Engineer: A methionine in a loop of our target, a SnoaL-like domain-containing protein from bacteria, is surrounded by side chains from both chains of the antibody Fv.

The target is: MPRVTRERLQEFEDFLASYNKCWYEKDLSELRKIHANDGDIIYFDNHKDCDSFDIDDHLKKVKHFFETGNIVNLLYENMIVYENNNSACIIVTLRYSDKPKPGVRSTYYLEKEEMSWRIRHIHYSFDPNED

The starting design is: VH: EVQLVESGGGLVQPGGSLRLSCAASGFTISGYLMHWVRQAPGKGLEWVAYIDTNTGRTSYADSVKGRFTISADTSKNTAYLQMNSLRAEDTAVYYCARFLSWFASAFGYWGQGTLVTVSS VL: DIQMTQSPSSLSASVGDRVTITCRASQSISSRLAWYQQKPGKAPKLLIYSADILRSGVPSRFSGSRSGTDFTLTISSLQPEDFATYYCQQGDSAPLTFGQGTKVEIK

Here is the predicted structure of the unmutated complex.
């Protein structure tokens, strides 16, 4: 999969901004629609015991978090994207606006479905080289 | 600057054929859906078709299915709408359009439109 | 197919008035709703996408909101240049569908 151009990169920056908006606005219906339609997703979280292996399990955890947690804006930096005709891989550093260190090394694996990109897989890990 | 310029509209008799072109500039159509949307005189907007320029996958409104064919030539950065078996109800301004981005299924970019008149 | 029921079909208002246009989807479309302004002889212009995100360059007097399948476009203080027809559009699934339009006339 070739690396996208700077012009094409904006498309994926806008995708992640849309994803972040789902969290900020607590929009479960849009959050579901931004993931693969068949619900077969894998989510590896940067926090202990927060992994998910299907969309329904993931959204149950997200719903609980929306009811009890604080939503903060996510900042994305140093994005690289590899794209082919039907899929894309976004590689980016994610930072929480209220606690920007350590950064989260993040991978988003996307597939095309009809009119939009859909998330198949997310992998988050704290950067071990940051405080 | 993203620009879309339609051409090929005109007067045609019922049962006739016409081919519309949409020349794109300011971006490469590869990797985007290209859409056609039409508006009959004094009426609202009707989506007609799209093509995924990478996969060739298409979708059509029921009102045009089997009669219209959307296509793209990425080497010319141009999309096309081949309209066959035209009917009076196909009379409209035809717009070429593109979504603002893949995540927003909203038409951020429109051409100026080209008028197709189907009259006996 | 998803039907978009838009109301009112027309309205007259004075400069400075608060104007509200509503759009109802026949089934859930999540937040995948756009609003357009169209002036005579021109292509539609995107104002709002994803129900409530204002497109860059659109004046802040325009805003959008959602309650379930009911969507609202608000112009907080109507200006003379806002004379136009407004359309909603669902972007959830093909066929993409538009409301029938609302003509806004300035007294």
């Amino acid at each position: 999969m070739p690396r996208v151009t700077r012009e094409r990169l904006q498309e994926f920056e806008d995708f992640l901004a849309s994803y972040n908006k789902c969290w900020y606005e607590k929009d479960l219906s849009e959050l579901r629609k931004i993931h693969a339609n068949d619900g077969d997703i894998i989510y590896f979280d940067n926090h202990k015991d927060c992994d998910s292996f299907d969309i329904d399990d993931h959204l149950k955890k997200v719903k609980h978090f929306f009811e009890t947690g604080n939503i903060v804006n996510l900042l994305y930096e140093n994005m690289i994207v590899y794209e082919n005709n039907n899929s894309a891989c976004i590689i980016v550093t994610l930072r929480y606006s209220d606690k920007p260190k350590p950064g989260v090394r993040s991978t988003y694996y996307l597939e095309k479905e009809e009119m939009s990109w859909r998330i198949r897989h997310i992998h988050y890990s704290f950067d071990p080289n940051e405080d | 600057e993203v620009q879309l310029v339609e051409s090929g509209g005109g007067l045609v008799q019922p049962g006739g054929s016409l081919r519309l072109s949409c020349a794109a500039s300011g971006f490469t159509i590869s990797g985007y859906l290209m859409h056609w949307v039409r508006q009959a005189p004094g009426k609202g907007l009707e989506w007609v078709a799209y093509i995924d320029t990478n996969t060739g996958r298409t979708s059509y409104a029921d009102s045009v299915k089997g009669r219209f064919t959307i296509s793209a030539d990425t080497s010319k950065n141009t999309a096309y709408l081949q309209m066959n078996s035209l009917r009076a109800e196909d009379t409209a301004v035809y717009y070429c359009a593109r979504f603002l981005s893949w995540f927003a299924s909203a038409f951020g970019y429109w051409g100026q439109g080209t008028l197709v008149t189907v009259s006996s | 197919d998803i039907q978009m029921t838009q109301s009112p079909s027309s309205l007259s208002a004075s400069v400075g008035d608060r104007v509200t246009i509503t759009c109802r989807a026949s089934q859930s479309i999540s937040s995948r709703l756009a609003w357009y302004q169209q002036k005579p002889g021109k292509a539609p212009k995107l104002l709002i996408y994803s129900a409530d995100i204002l497109r860059s360059g659109v004046p802040s007097r325009f805003s959008g909101s959602r309650s379930g399948t009911d969507f609202t476009l608000t112009i907080s203080s109507l200006q003379p240049e806002d004379f136009a027809t407004y359309y909603c559009q669902q972007g959830d699934s093909a066929p993409l569908t538009f409301g029938q339009g609302t003509k806004v006339e300035i007294k």

Analyst: Structures and binding changes alike come from computation, with nothing measured in a lab. Numbering runs sequentially along each chain. Binder residues are marked VH or VL, and unmarked ones are the target's.

Engineer: VH G31, in CDR-H1, hydrogen-bonds to R8 through its backbone. What's the predicted binding outcome of VH G31D?

Analyst: A large reduction. The model cannot place the antibody reliably. Aspartate might seem to suit arginine, but adding a side chain may disturb the backbone contact.

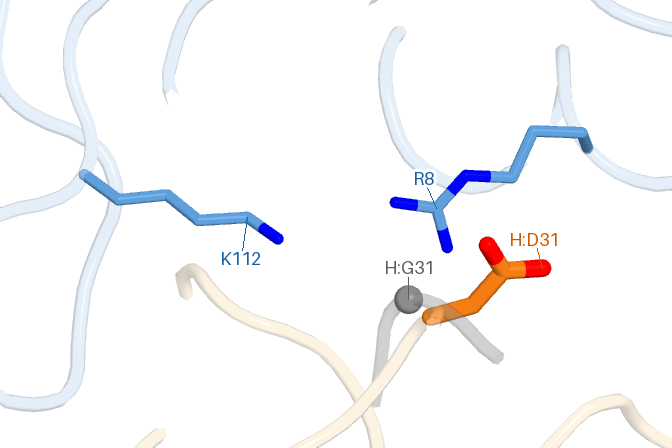
VH G31D near R8 and K112, with the old side chain gray, the new one orange and target residues blue. Only one of the repeated predictions is pictured each time, with dashes for its possible hydrogen bonds; the text follows the consensus of the predictions, so the two can differ.

Engineer: VH I29 has no consistent target contact. Does VH I29L with VH G31S favour predicted binding or disfavour it?

Analyst: Disfavours it strongly, leaving no dependable complex. Either replacement could be reshaping the loop.

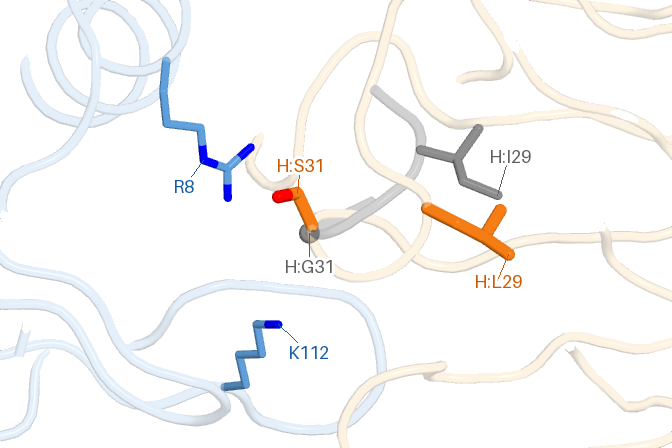
VH G31S and VH I29L, with R8 and K112.

Engineer: VH F103, in CDR-H3, rests against the helix residues D14 and S18. Would the design be expected to bind better or worse after VH F103W?

Analyst: Much worse, apparently. The binding arrangement becomes uncertain, perhaps because the larger ring cannot fit against the helix.

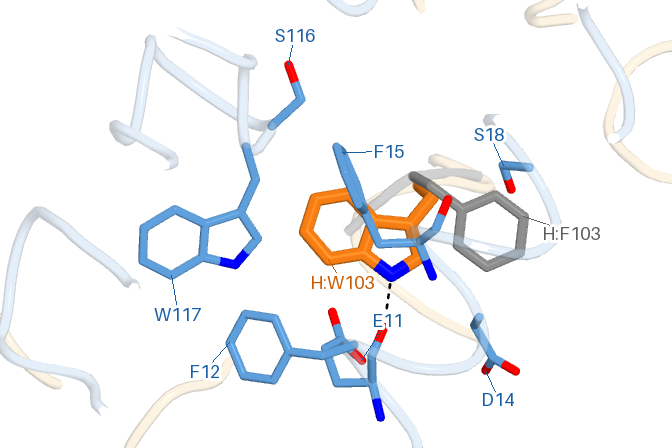
VH F103W beside D14, F15 and S18.

Engineer: VH N54, in CDR-H2, lies against the loop residue N85. What's the computed outcome of VH N54D?

Analyst: An improvement, so this variant becomes the parent. Aspartate keeps the N85 contact and adds a salt bridge to K112. Gaining a charge with little change in shape probably outweighs repulsion from nearby E83.

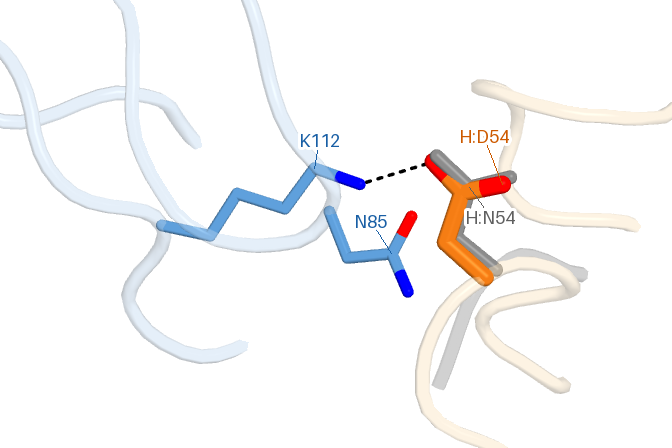
VH N54D with N85 and K112.

Engineer: VH G31 still bonds to R8 in this parent. Does VH G31D favour modelled binding here?

Analyst: It disfavours it heavily, again without a trustworthy structure. This parent seems no more able to accommodate the side chain.

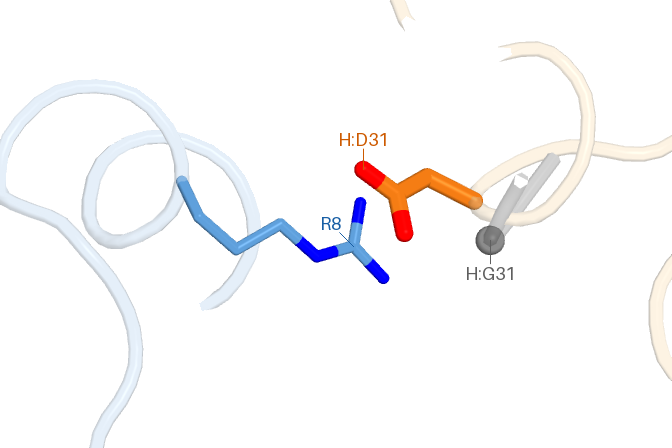
VH G31D with R8.

Engineer: VL S93, in CDR-L3, only grazes M115. Would predicted binding be better or worse after VL S93R?

Analyst: Neither, it should be similar, and the parent stays. The arginine sits near the like charge of K33, while VH F103 picks up contact with F12. This position probably contributes little.

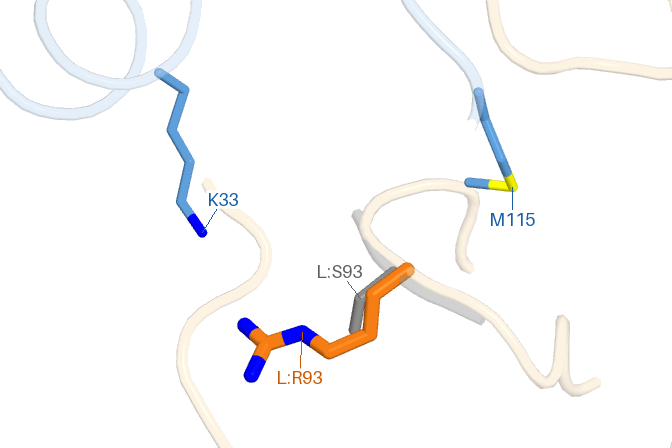
VL S93R with K33 and M115.

Engineer: VH Y32 makes light contact with R8 and E11. What's the predicted outcome of VH Y32V?

Analyst: A large reduction, with no reliable docking. Such slight contacts don't explain it, though the ring may support the surrounding loops.

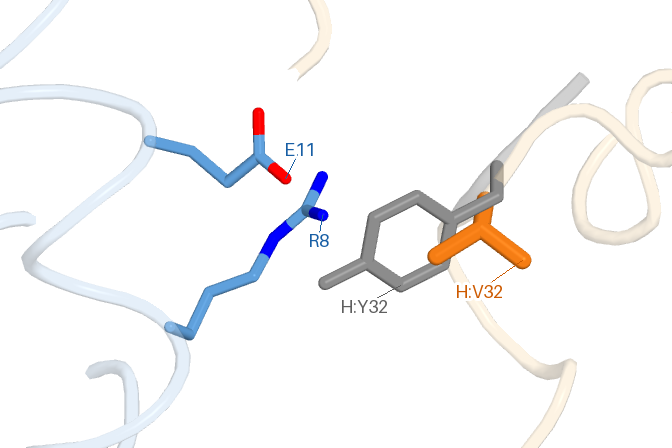
VH Y32V with R8 and E11.

Engineer: VL S30, in CDR-L1, nestles against S29, E30 and K33. Does VL S30W favour computed binding or disfavour it?

Analyst: Disfavours it sharply. The model finds no convincing fit, and tryptophan is plausibly too bulky for this polar stretch of helix.

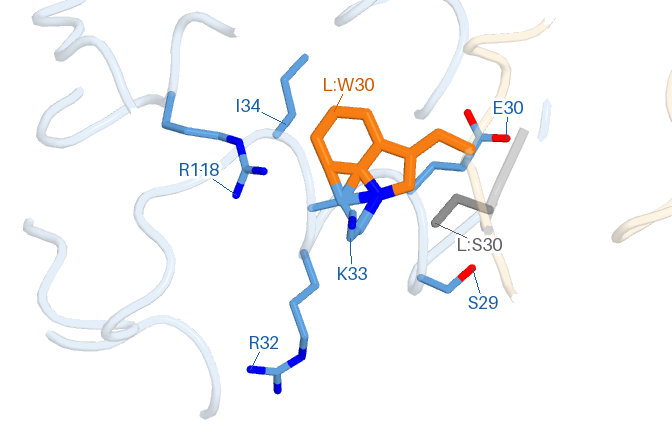
VL S30W near S29, E30, K33 and I34.

Engineer: VH Y50, in CDR-H2, presses on M115. Would we expect better or worse binding after VH Y50L?

Analyst: Far worse, with the complex left uncertain. Methionine packs well against aromatic rings, and leucine may not supply that broad face.

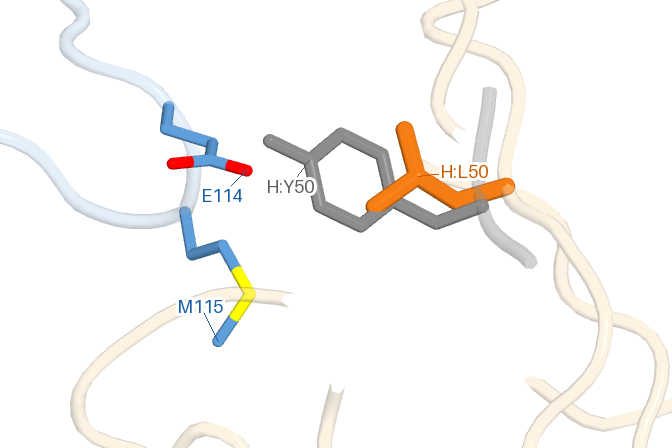
VH Y50L with E114 and M115.

Engineer: Back to VL S30, against S29, E30 and K33. What's the modelled outcome of VL S30N?

Analyst: A large reduction, and no settled binding position. Even a modest polar side chain seems too big, or wrongly shaped, for serine's place.

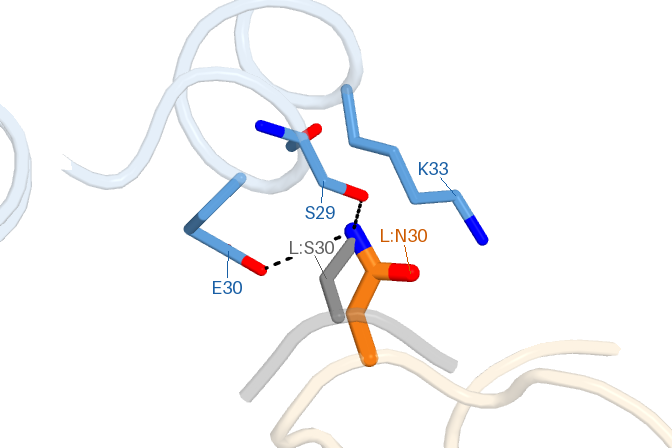
VL S30N with S29, E30 and K33.

Engineer: VH S105, in CDR-H3, brushes M115. Does VH S105L favour predicted binding when paired with VL S30G at that same helix contact?

Analyst: The pair disfavours it. Leucine does pack against M115, but glycine keeps only a faint touch on E30. VL S31 loses its hydrogen bond to D27, and VL R32 its bond to the K33 backbone. A loosened CDR-L1 could be responsible, though the replacements cannot be separated.

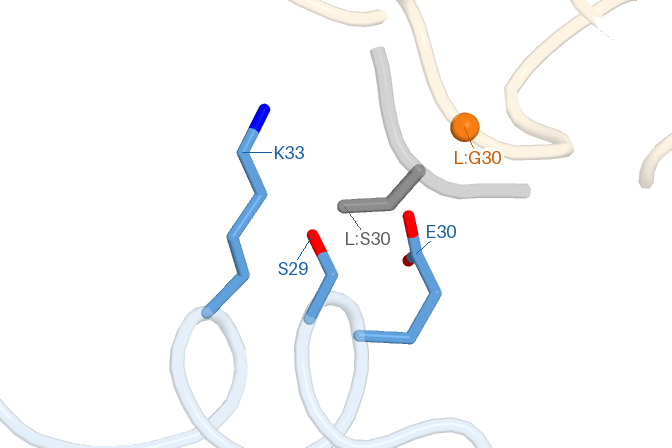
VL S30G with S29, E30 and K33.

Engineer: VH Y50 contacts M115, and VL I53, in CDR-L2, leans on K21. Would expected binding be better or worse after VH Y50R with VL I53Q?

Analyst: Much worse, with no credible placement. Both put polar groups at packing contacts. Losing the tyrosine ring would fit the leucine result, but either could be to blame.

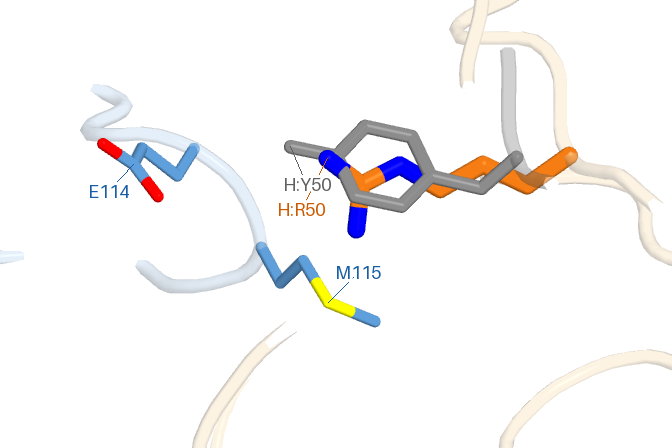
VH Y50R with E114 and M115.

Engineer: VH S101, in CDR-H3, skims E11 and D14. What's the predicted outcome of VH S101G?

Analyst: A large improvement, giving a new parent. Glycine itself only grazes E11, but neighbouring VH W102 gains a backbone-to-backbone hydrogen bond with W117, and VH R57 packs against E114. Glycine's flexibility probably lets the loop settle against the target's strand.

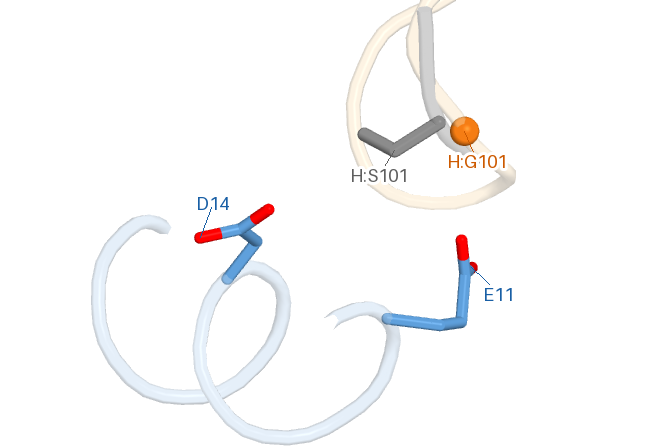
VH S101G with E11 and D14.

Engineer: The backbone bond from VH G31 to R8 remains. Does VH G31D favour computed binding in this parent?

Analyst: It disfavours it, though less severely than before. Aspartate only brushes R8 and K112, and VH Y32 takes over hydrogen bonding to R8. VH D52 and VH D54 lose their salt bridges to K112, and VH W102 its packing on E11, which may explain the decline.

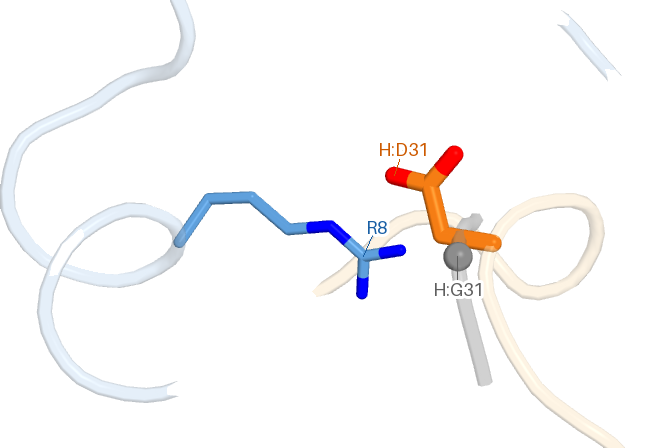
VH G31D with R8.

Engineer: Would predicted binding be better or worse after VH G31D, at that R8 contact, together with VH S105T, where serine brushes M115?

Analyst: Better, and both replacements enter the parent. Threonine packs against M115, and VL S50 gains a backbone hydrogen bond to K21. Aspartate just grazes K112, and the same salt bridges are lost. Since VH G31D alone lowers the prediction, threonine earns the credit here, probably by filling space beside the methionine with its extra methyl group.

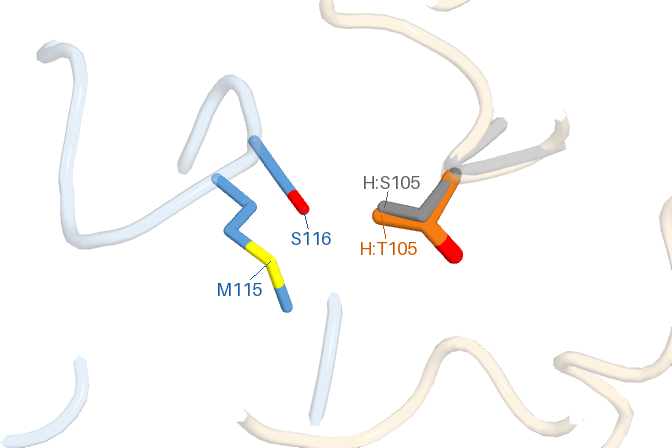
VH S105T with M115 and S116.

Engineer: VH W102 packs against K112, M115, S116 and W117, and its backbone bonds to E11 and W117. What's the modelled outcome of VH W102I?

Analyst: A reduction. Isoleucine keeps the E11 bond and touches E11, F12 and W117, but gives up K112, M115, S116 and the W117 backbone bond. It seems too small to span the site, and new contacts from VH D31 to R8 don't compensate.

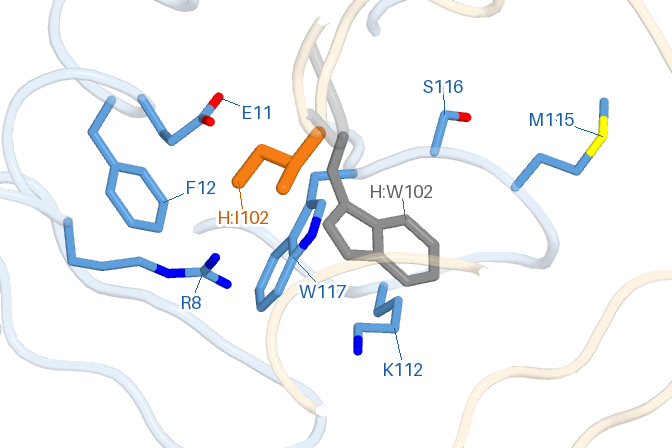
VH W102I among E11, F12, K112, M115, S116 and W117.

Engineer: VL R32, in CDR-L1, packs on E30 and K33, forms a salt bridge with E30, and hydrogen-bonds to S116 and the K33 backbone. VL G91, in CDR-L3, is in slight contact with M115. Does VL R32N with VL G91Y favour predicted binding or disfavour it?

Analyst: Disfavours it strongly. Asparagine keeps only a hydrogen bond to E30, and tyrosine finds no lasting contact. CDR-H3 rearranges, with VH W102 losing its W117 backbone bond and VH T105 its M115 packing. Lost arginine reach, tyrosine crowding or both could explain it.

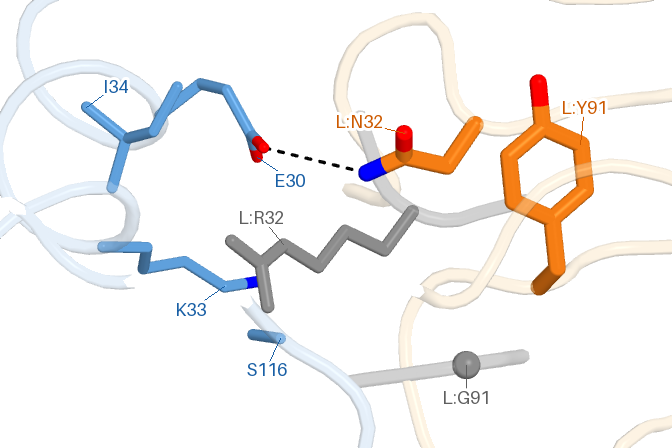
VL R32N and VL G91Y with E30, K33, I34 and S116.

Engineer: Which design comes out best overall?

Analyst: The one carrying VH G31D, VH N54D, VH S101G and VH S105T. It is predicted to bind far better than the start, with a confidently modelled interface.

Its sequence is: VH: EVQLVESGGGLVQPGGSLRLSCAASGFTISDYLMHWVRQAPGKGLEWVAYIDTDTGRTSYADSVKGRFTISADTSKNTAYLQMNSLRAEDTAVYYCARFLGWFATAFGYWGQGTLVTVSS VL: DIQMTQSPSSLSASVGDRVTITCRASQSISSRLAWYQQKPGKAPKLLIYSADILRSGVPSRFSGSRSGTDFTLTISSLQPEDFATYYCQQGDSAPLTFGQGTKVEIK

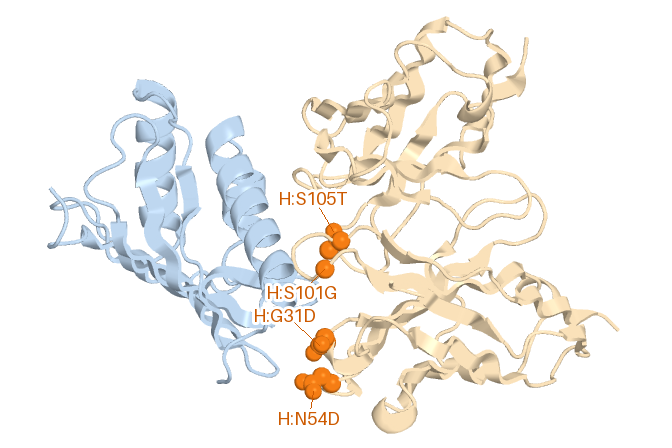
The final complex, with the target pale blue, the binder pale orange and side chains that differ from the start as orange spheres.

Engineer: So what does this target want from a binder?

Analyst: The predictions favour enclosing M115 with VH L33, VH Y50, VH F99, VH T105 and VL L96, keeping an aromatic ring at VH 50. In CDR-H3 they favour flexible glycine at VH 101, a broad tryptophan at VH 102 reaching the strand around W117, and phenylalanine against the helix at VH 103. Tyrosine is preferred at VH 32, near R8.

Around the edge, the best model pairs opposite charges: VL R32 with E30, VL D52 with K21, VL R66 with D27 and VL D92 with K33, though none is examined alone. Aspartate helps at VH 54, but its K112 salt bridge is absent from the final model.

The predictions argue against enlarging VL S30 or VH F103, and against trading the rings of VH Y32, VH Y50 or VH W102 for aliphatic side chains. They also disfavour VH G31D on its own, even though the best design carries it alongside VH S105T.